# Mutating a minibinder against a Streptomyces phosphotransferase

The target is phosphoenolpyruvate--glycerone phosphotransferase from Streptomyces, possibly a single domain of it.

Target sequence: MTPLVGIVLVSHSAEIALGVKSLVEQLGCGRVVVATAGGTDDGRMGTSYSGVLDALRTADAGAGVLVLPDLGSSVLTARLVLEDHPGTHAVMADAPFVEGAVAATVTAASGADLSTVVKEAEEARHISKF

Starting binder: QTFIELIAEAAAEGGEERRRNLIEALKFAFRKLSNAEDRLAEMLEEGEADEEEIREMLREVRSDMRLILAVIEELESQ

Predicted starting complex, target first:
Amino acid sequence: MTPLVGIVLVSHSAEIALGVKSLVEQLGCGRVVVATAGGTDDGRMGTSYSGVLDALRTADAGAGVLVLPDLGSSVLTARLVLEDHPGTHAVMADAPFVEGAVAATVTAASGADLSTVVKEAEEARHISKF
Amino acid sequence: QTFIELIAEAAAEGGEERRRNLIEALKFAFRKLSNAEDRLAEMLEEGEADEEEIREMLREVRSDMRLILAVIEELESQ
Repeated sequence: MTPLVGIVLVSHSAEIALGVKSLVEQLGCGRVVVATAGGTDDGRMGTSYSGVLDALRTADAGAGVLVLPDLGSSVLTARLVLEDHPGTHAVMADAPFVEGAVAATVTAASGADLSTVVKEAEEARHISKF
Repeated sequence: QTFIELIAEAAAEGGEERRRNLIEALKFAFRKLSNAEDRLAEMLEEGEADEEEIREMLREVRSDMRLILAVIEELESQ
């Protein structure tokens, strides 16, 4: 019963986050907790500080959390949340959003530790799309 | 190894039901990204502030949509 690294997807769009979550959950075969933070509290484009914090708490099973923001205000919001909560075992990855989410989830599903999950997510920048 | 090949290998390992579930998840993701693209395009036409950030978001979501569509086409051709 070893906990797995959790994944937090942070996007300016609730719909983008939900779509990517659904895809990576299929790839992880339901073994990895994937939580999302997308859109503002009232459902508009943007990123919610409290949404990111809630997602961190949801995804943390005790083995740490990889945080993957898409771009823009999502990066800033995620950084602020992590800076404000330094006791959280969470690391923000600099990775392409979809490719990184796939790599992170598959790696987490294998039982790898947080540093390995982060490394594999960031290495996704070298995977050709086509 | 390409991203398409990575997903196709995962689909092959699980048989027909897994392949079908992955295709459904990919189509769901495509629809969600398409909805986001529509909203971003509307924001750009309305002259929302920070036009440059909106254009960057559009480029990213369109790139992701093309990737997802290519994976769907690969899986359906098998």

All structures and outcomes here are computed predictions, not measurements, and real binding may differ.

## Helix 2 and its flanking helices

The first candidate makes K32→T and N35→D in binder helix 2, where K32 lies against target E15 and G19 and N35 hydrogen-bonds to E15. Carrying both, it is predicted to be a weaker binder than the incumbent, the starting design. T32 hydrogen-bonds to the backbone of E15, but D35 only grazes that residue, perhaps repelled by its like charge.

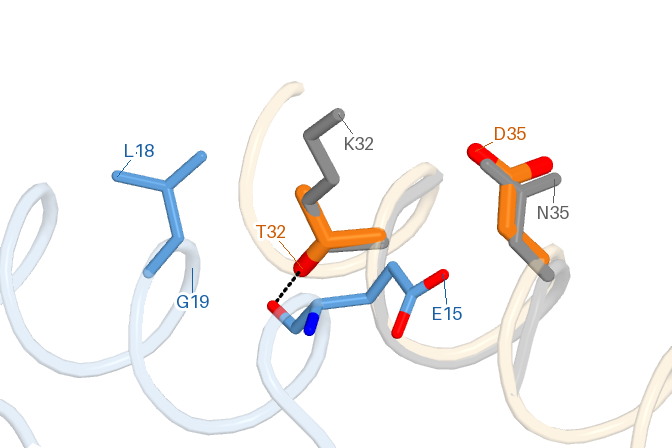
K32→T and N35→D near target E15, L18 and G19, with old side chains gray, new ones orange and target residues blue. In every panel, a dashed line is a polar contact in that particular model; some don't hold up in repeat predictions, and the text doesn't count them.

Next come A29→V, facing target G19, and M57→F in helix 3, against target H12. When these are modeled, the complex is greatly destabilized. V29 adds target L23 and F57 adds S13, I16, D70 and L71, yet binder L22 and A25 leave target Q26. The extra bulk may prop the helices out of position.

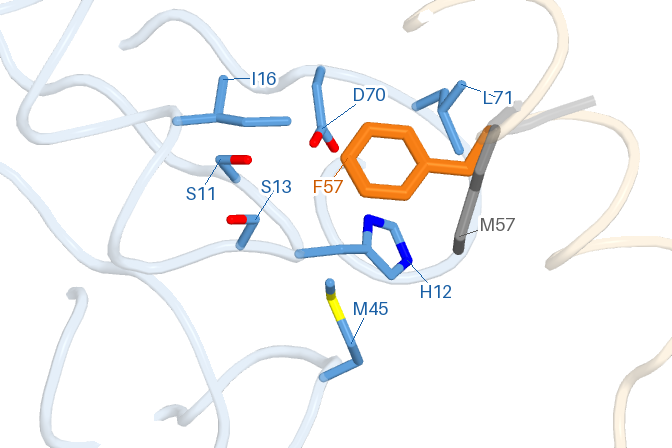
M57→F among target H12, S13, I16, D70 and L71.

F3→I changes a helix 1 ring resting on target E99 and V102, and E56→D shortens a contact with target L71. With these included, the binder is expected to underperform the incumbent. I3 keeps the backbone hydrogen bond to target S128 but trades V102 for I127 and K129, while D56 loses steady contact. Both may lack reach.

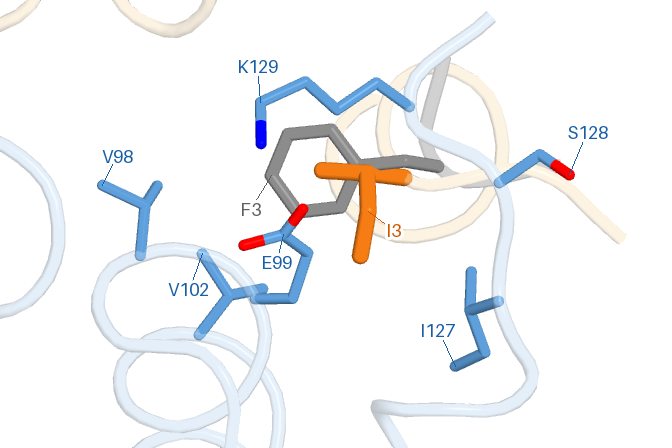
F3→I near target E99, V102, I127 and K129.

## Polar positions along helices 2 and 3

K32→Q, beside target E15 and G19, comes with D64→S, whose aspartate touches target V98 near the like-charged E99. This candidate is predicted to bind more weakly than the incumbent. Q32 keeps lysine's neighbors, but S64 scarcely reaches V98 and binder N35 leaves E15. Lost packing may outweigh any relief from repulsion.

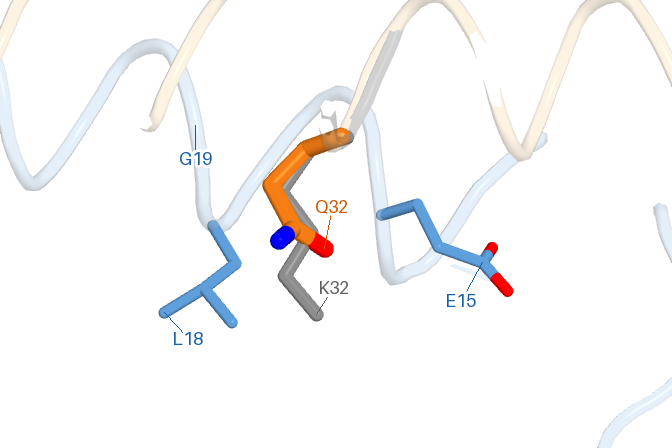
K32→Q beside target E15, L18 and G19.

R18→I replaces a hydrogen-bond donor to the backbone of target Q26, and D64→Y puts a ring beside target V98. In the model, the complex is destabilized. I18 makes no lasting contact, whereas Y64 hydrogen-bonds to target V98 and E99. Binder I7 loses target L27 and binder L67 loses E99, so the ring may displace existing packing.

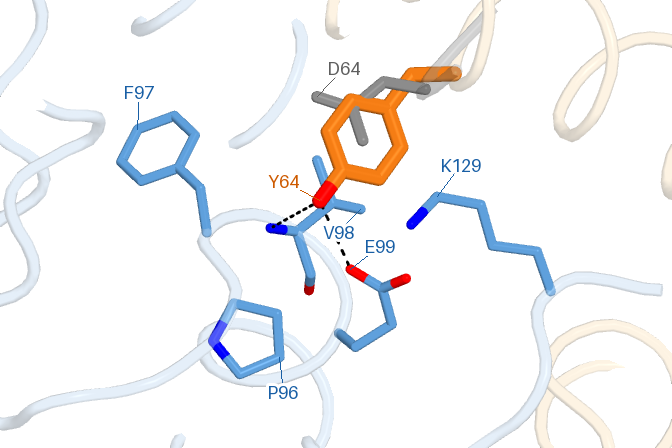
D64→Y near target V98, E99 and K129.

R31→E alters a residue with no steady target contact, K32→A trims the lysine over target E15 and G19, and A70→L enlarges the residue against target F130. With all three, the binder is predicted to fall far behind the incumbent. E31 stays clear, A32 retains only E15, and L70 still meets F130. These modest changes do not explain the drop.

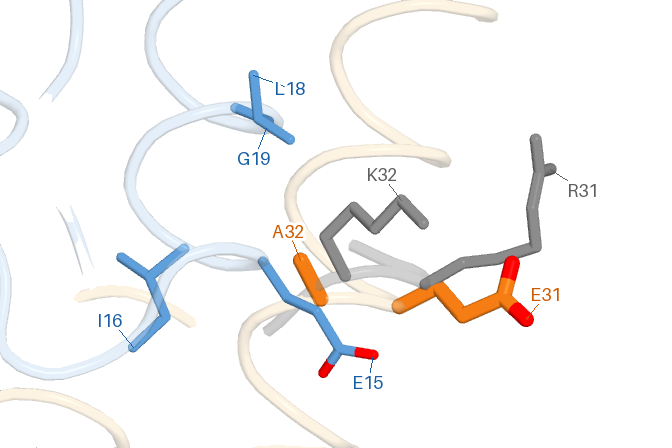
K32→A and R31→E near target E15, I16, L18 and G19.

K32→L, again at target E15 and G19, joins E53→Q, whose glutamate hydrogen-bonds to the backbone of target S73, and R66→N, whose arginine brushes target F130. The result is expected to be a much weaker binder than the incumbent. L32 adds target L18, Q53 switches to target H12, and N66 still only brushes F130. Rearranged hydrogen bonds, including the loss of binder N35's to E15, may contribute.

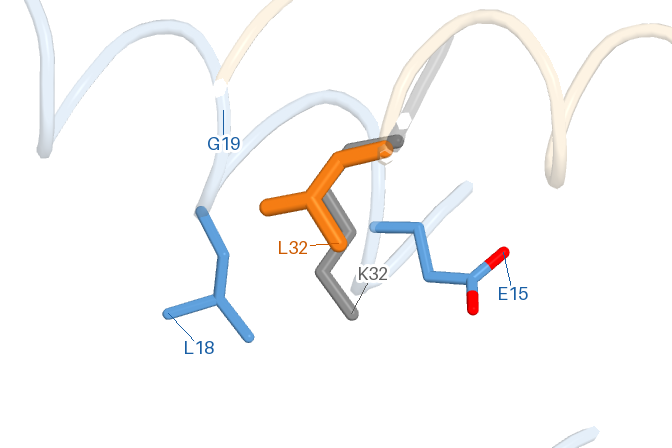
K32→L beside target E15, L18 and G19.

E60→D and D64→G shorten helix 3 residues touching target L71 and V98, respectively. When they are modeled, the complex is severely destabilized. No reliable bound arrangement emerges, so new contacts cannot be read. Glycine and aspartate both favor helices poorly and may loosen this one.

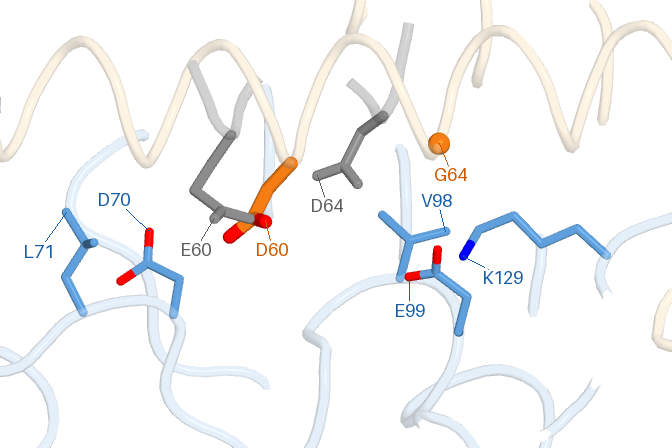
D64→G and E60→D with target D70, L71, V98, E99 and K129.

F28→K removes a ring covering target L18, G19 and S22, and K32→G removes the side chain over E15 and G19. With this pair, the binder is expected to trail the incumbent. Both new residues merely skim the target. A target glycine leaves an exposed patch of helix, which a broad ring probably covers better than lysine.

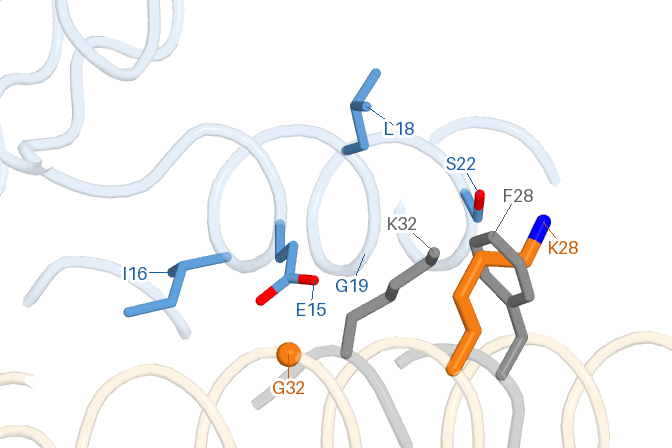
F28→K and K32→G along target E15, L18, G19 and S22.

## Helices 1 and 3 and the target's tail

E13→A changes a helix 1 residue without steady target contact, and L67→M changes one against target E99 and K129. Carrying both, the candidate is predicted to be a far stronger binder than the incumbent, and replaces it. A13 stays clear, while M67 adds target V98. Binder Q1 gains a backbone hydrogen bond to target S128, and binder S63 meets K129. Flexible methionine may seat the target's tail better, though alanine could also help by steadying helix 1.

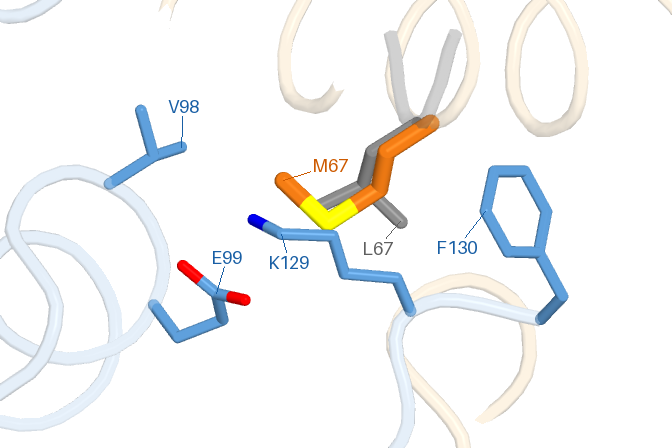
L67→M among target V98, E99, K129 and F130.

On this new incumbent, A12→K and A70→L alter residues lacking steady target contact, while K32→A removes what is now a salt bridge to target E15. The modeled complex is destabilized. K12 stays clear, A32 touches only E15, and L70 reaches target F130. Binder E53 loses a hydrogen bond to target H12, but no single cause stands out.

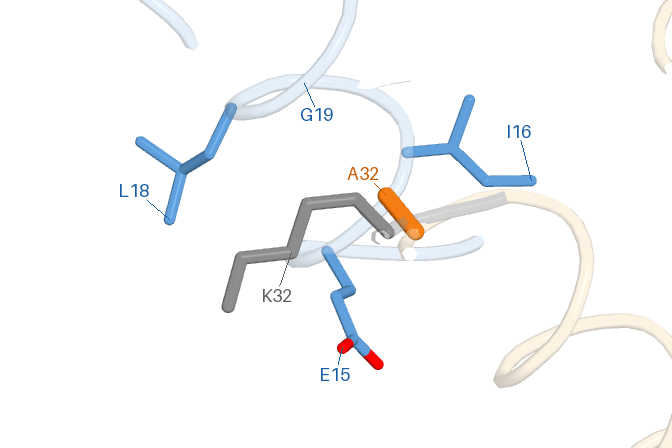
K32→A near target E15, I16, L18 and G19.

L22→K, E60→N and R66→Y replace residues lying on target Q26 and L27, on L71, and on F130, respectively. With these included, the binder is predicted to underperform the incumbent badly. K22 keeps only L27, N60 hardly reaches L71, and Y66 stays on F130. A charge beside one leucine and a short polar group beside the other probably make poor partners.

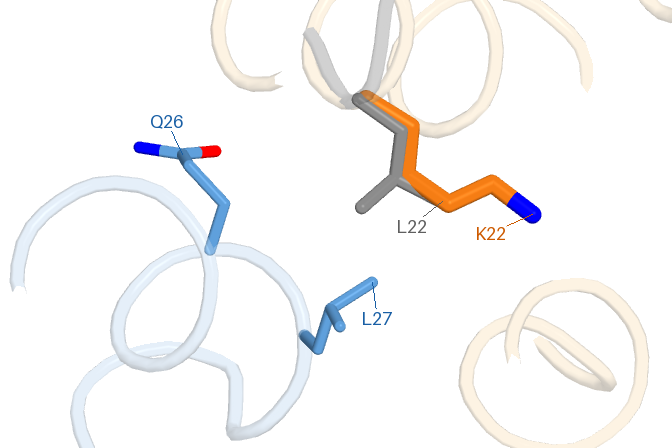
L22→K beside target Q26 and L27.

I7→M changes a contact with target L27 and V102, A10→L enlarges a residue just grazing L27, and E60→M changes the contact with target L71. This candidate is predicted to bind more strongly than the incumbent and takes over. M7 keeps V102, L10 spans target L27 and V106, and M60 covers target D70 and L71. Better hydrophobic coverage and one less acid near D70 are plausible reasons, though the mutations cannot be credited separately.

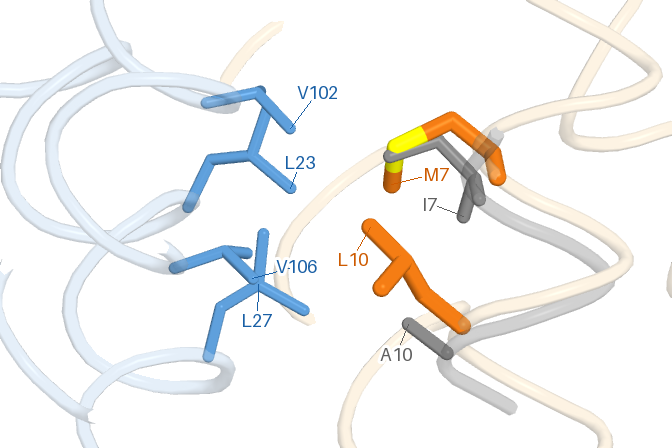
I7→M and A10→L among target L23, L27, V102 and V106.

## The binder's N-terminus and the target's E15 helix

T2→S alters a loop residue on target F130, R18→L removes the hydrogen bond to the backbone of target Q26, and K32→A removes the salt bridge to target E15. In the model, stability is essentially unaffected, and the incumbent stays. S2 keeps F130, L18 leans on Q26, and A32 touches E15. Neither polar link seems essential, although new packing by binder F3, I4 and L22 may compensate.

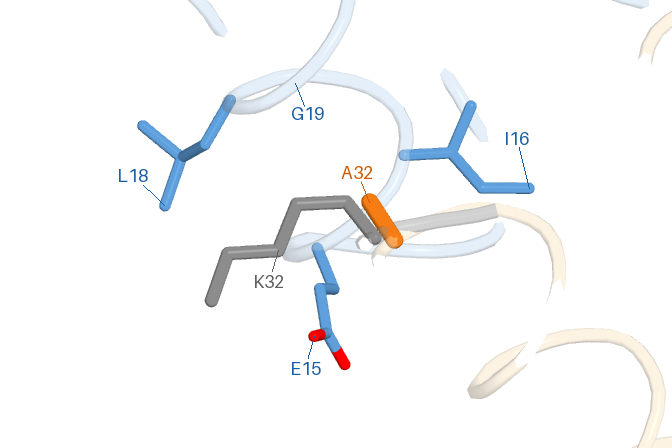
K32→A with target E15, I16, L18 and G19.

Q1→Y and F3→M change residues whose backbones bond to target S128, with F3 also against E99, V102 and I127. L26→F enlarges the contact with target L23. With these, the binder is expected to lag the incumbent. All three keep their partners, but binder M7 loses V102 and binder L10 loses target V106, suggesting that helix 1 shifts.

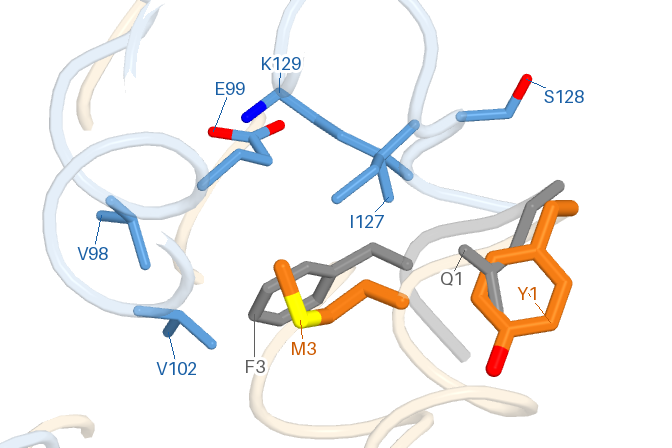
F3→M and Q1→Y near target E99, V102, I127 and S128.

A25→W enlarges a residue on target L23 and Q26, while K32→L and N35→K replace the salt bridge and hydrogen bond to target E15. This is predicted to be a weaker binder than the incumbent. W25 hydrogen-bonds to Q26, L32 adds target L18, and K35 scarcely meets E15. Binder F28 loses target L18 and G19, and binder L33 loses I16, so added bulk may lift helix 2.

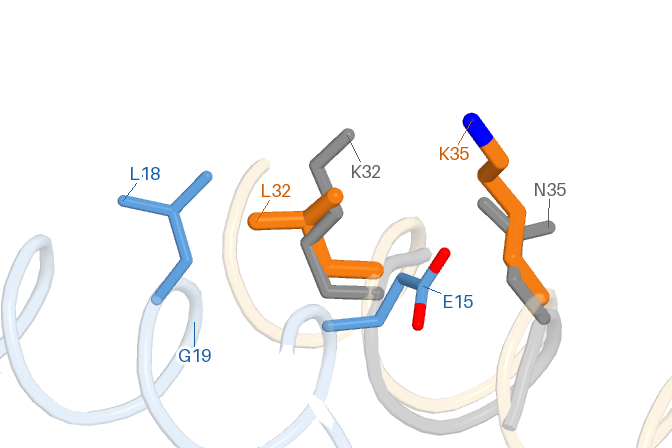
K32→L and N35→K beside target E15, L18 and G19.

K32→Q neutralizes the partner of target E15, and M57→A trims a contact with target H12 and L71. The modeled complex is about as stable as the incumbent's, which is retained. Q32 lies on E15 and G19, A57 keeps H12, and binder N35 leaves E15. Charge at 32 and bulk at 57 appear dispensable here.

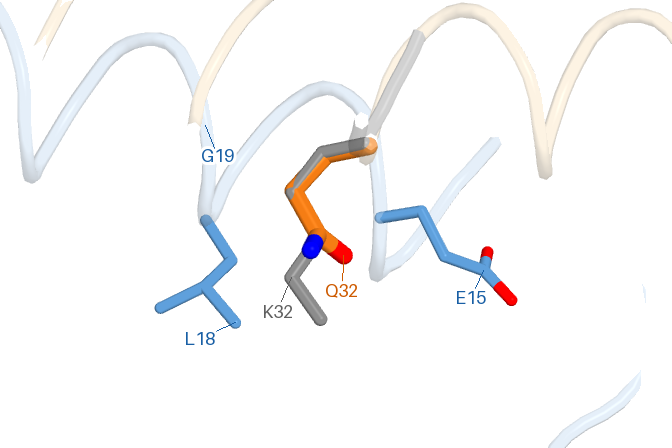
K32→Q near target E15, L18 and G19.

## What the target favors

The best design carries I7→M, A10→L, E13→A, E60→M and L67→M. It has a confidently predicted interface and is expected to bind far better than the start.

Final binder: QTFIELMAELAAAGGEERRRNLIEALKFAFRKLSNAEDRLAEMLEEGEADEEEIREMLRMVRSDMRMILAVIEELESQ

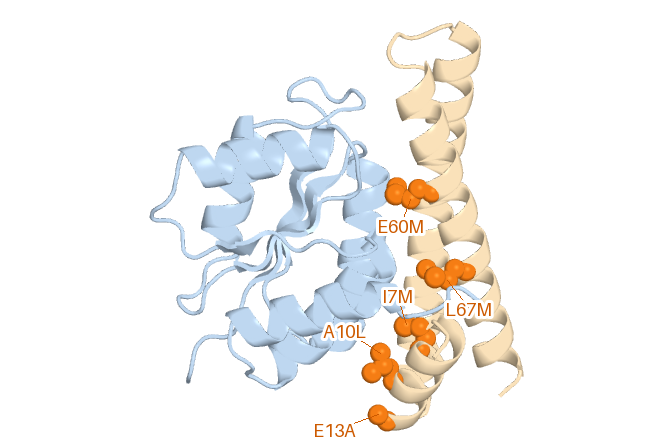
The whole final complex, with the target pale blue, the binder pale orange and the changed side chains as orange spheres.

The predictions favor hydrophobic side chains of fitting size. In binder helix 1, these are F3, M7 and L10 across target V102, L27 and V106, with the backbones of binder residues 1 and 3 bonding to target S128. In helix 3, flexible M60 covers target D70 and L71, and M67 covers V98, E99 and K129. Binder D64 seems worth keeping despite nearby E99, since it forms a salt bridge with target K129 in the final model.

In helix 2, the models favor L22 on target L27, the F28 ring over target G19, and small residues at 25 and 29. Binder L33 and A36 cover target I16, and R39, L40 and M43 meet target M45, though these five are untested. Position 32 can tolerate alanine or glutamine.

The predictions argue against short polar residues at binder position 60, glycine in the contacting helices, and extra bulk at 25, 29, 57 or 70, even when it adds contacts. Every candidate combines mutations, so each of these preferences remains an inference.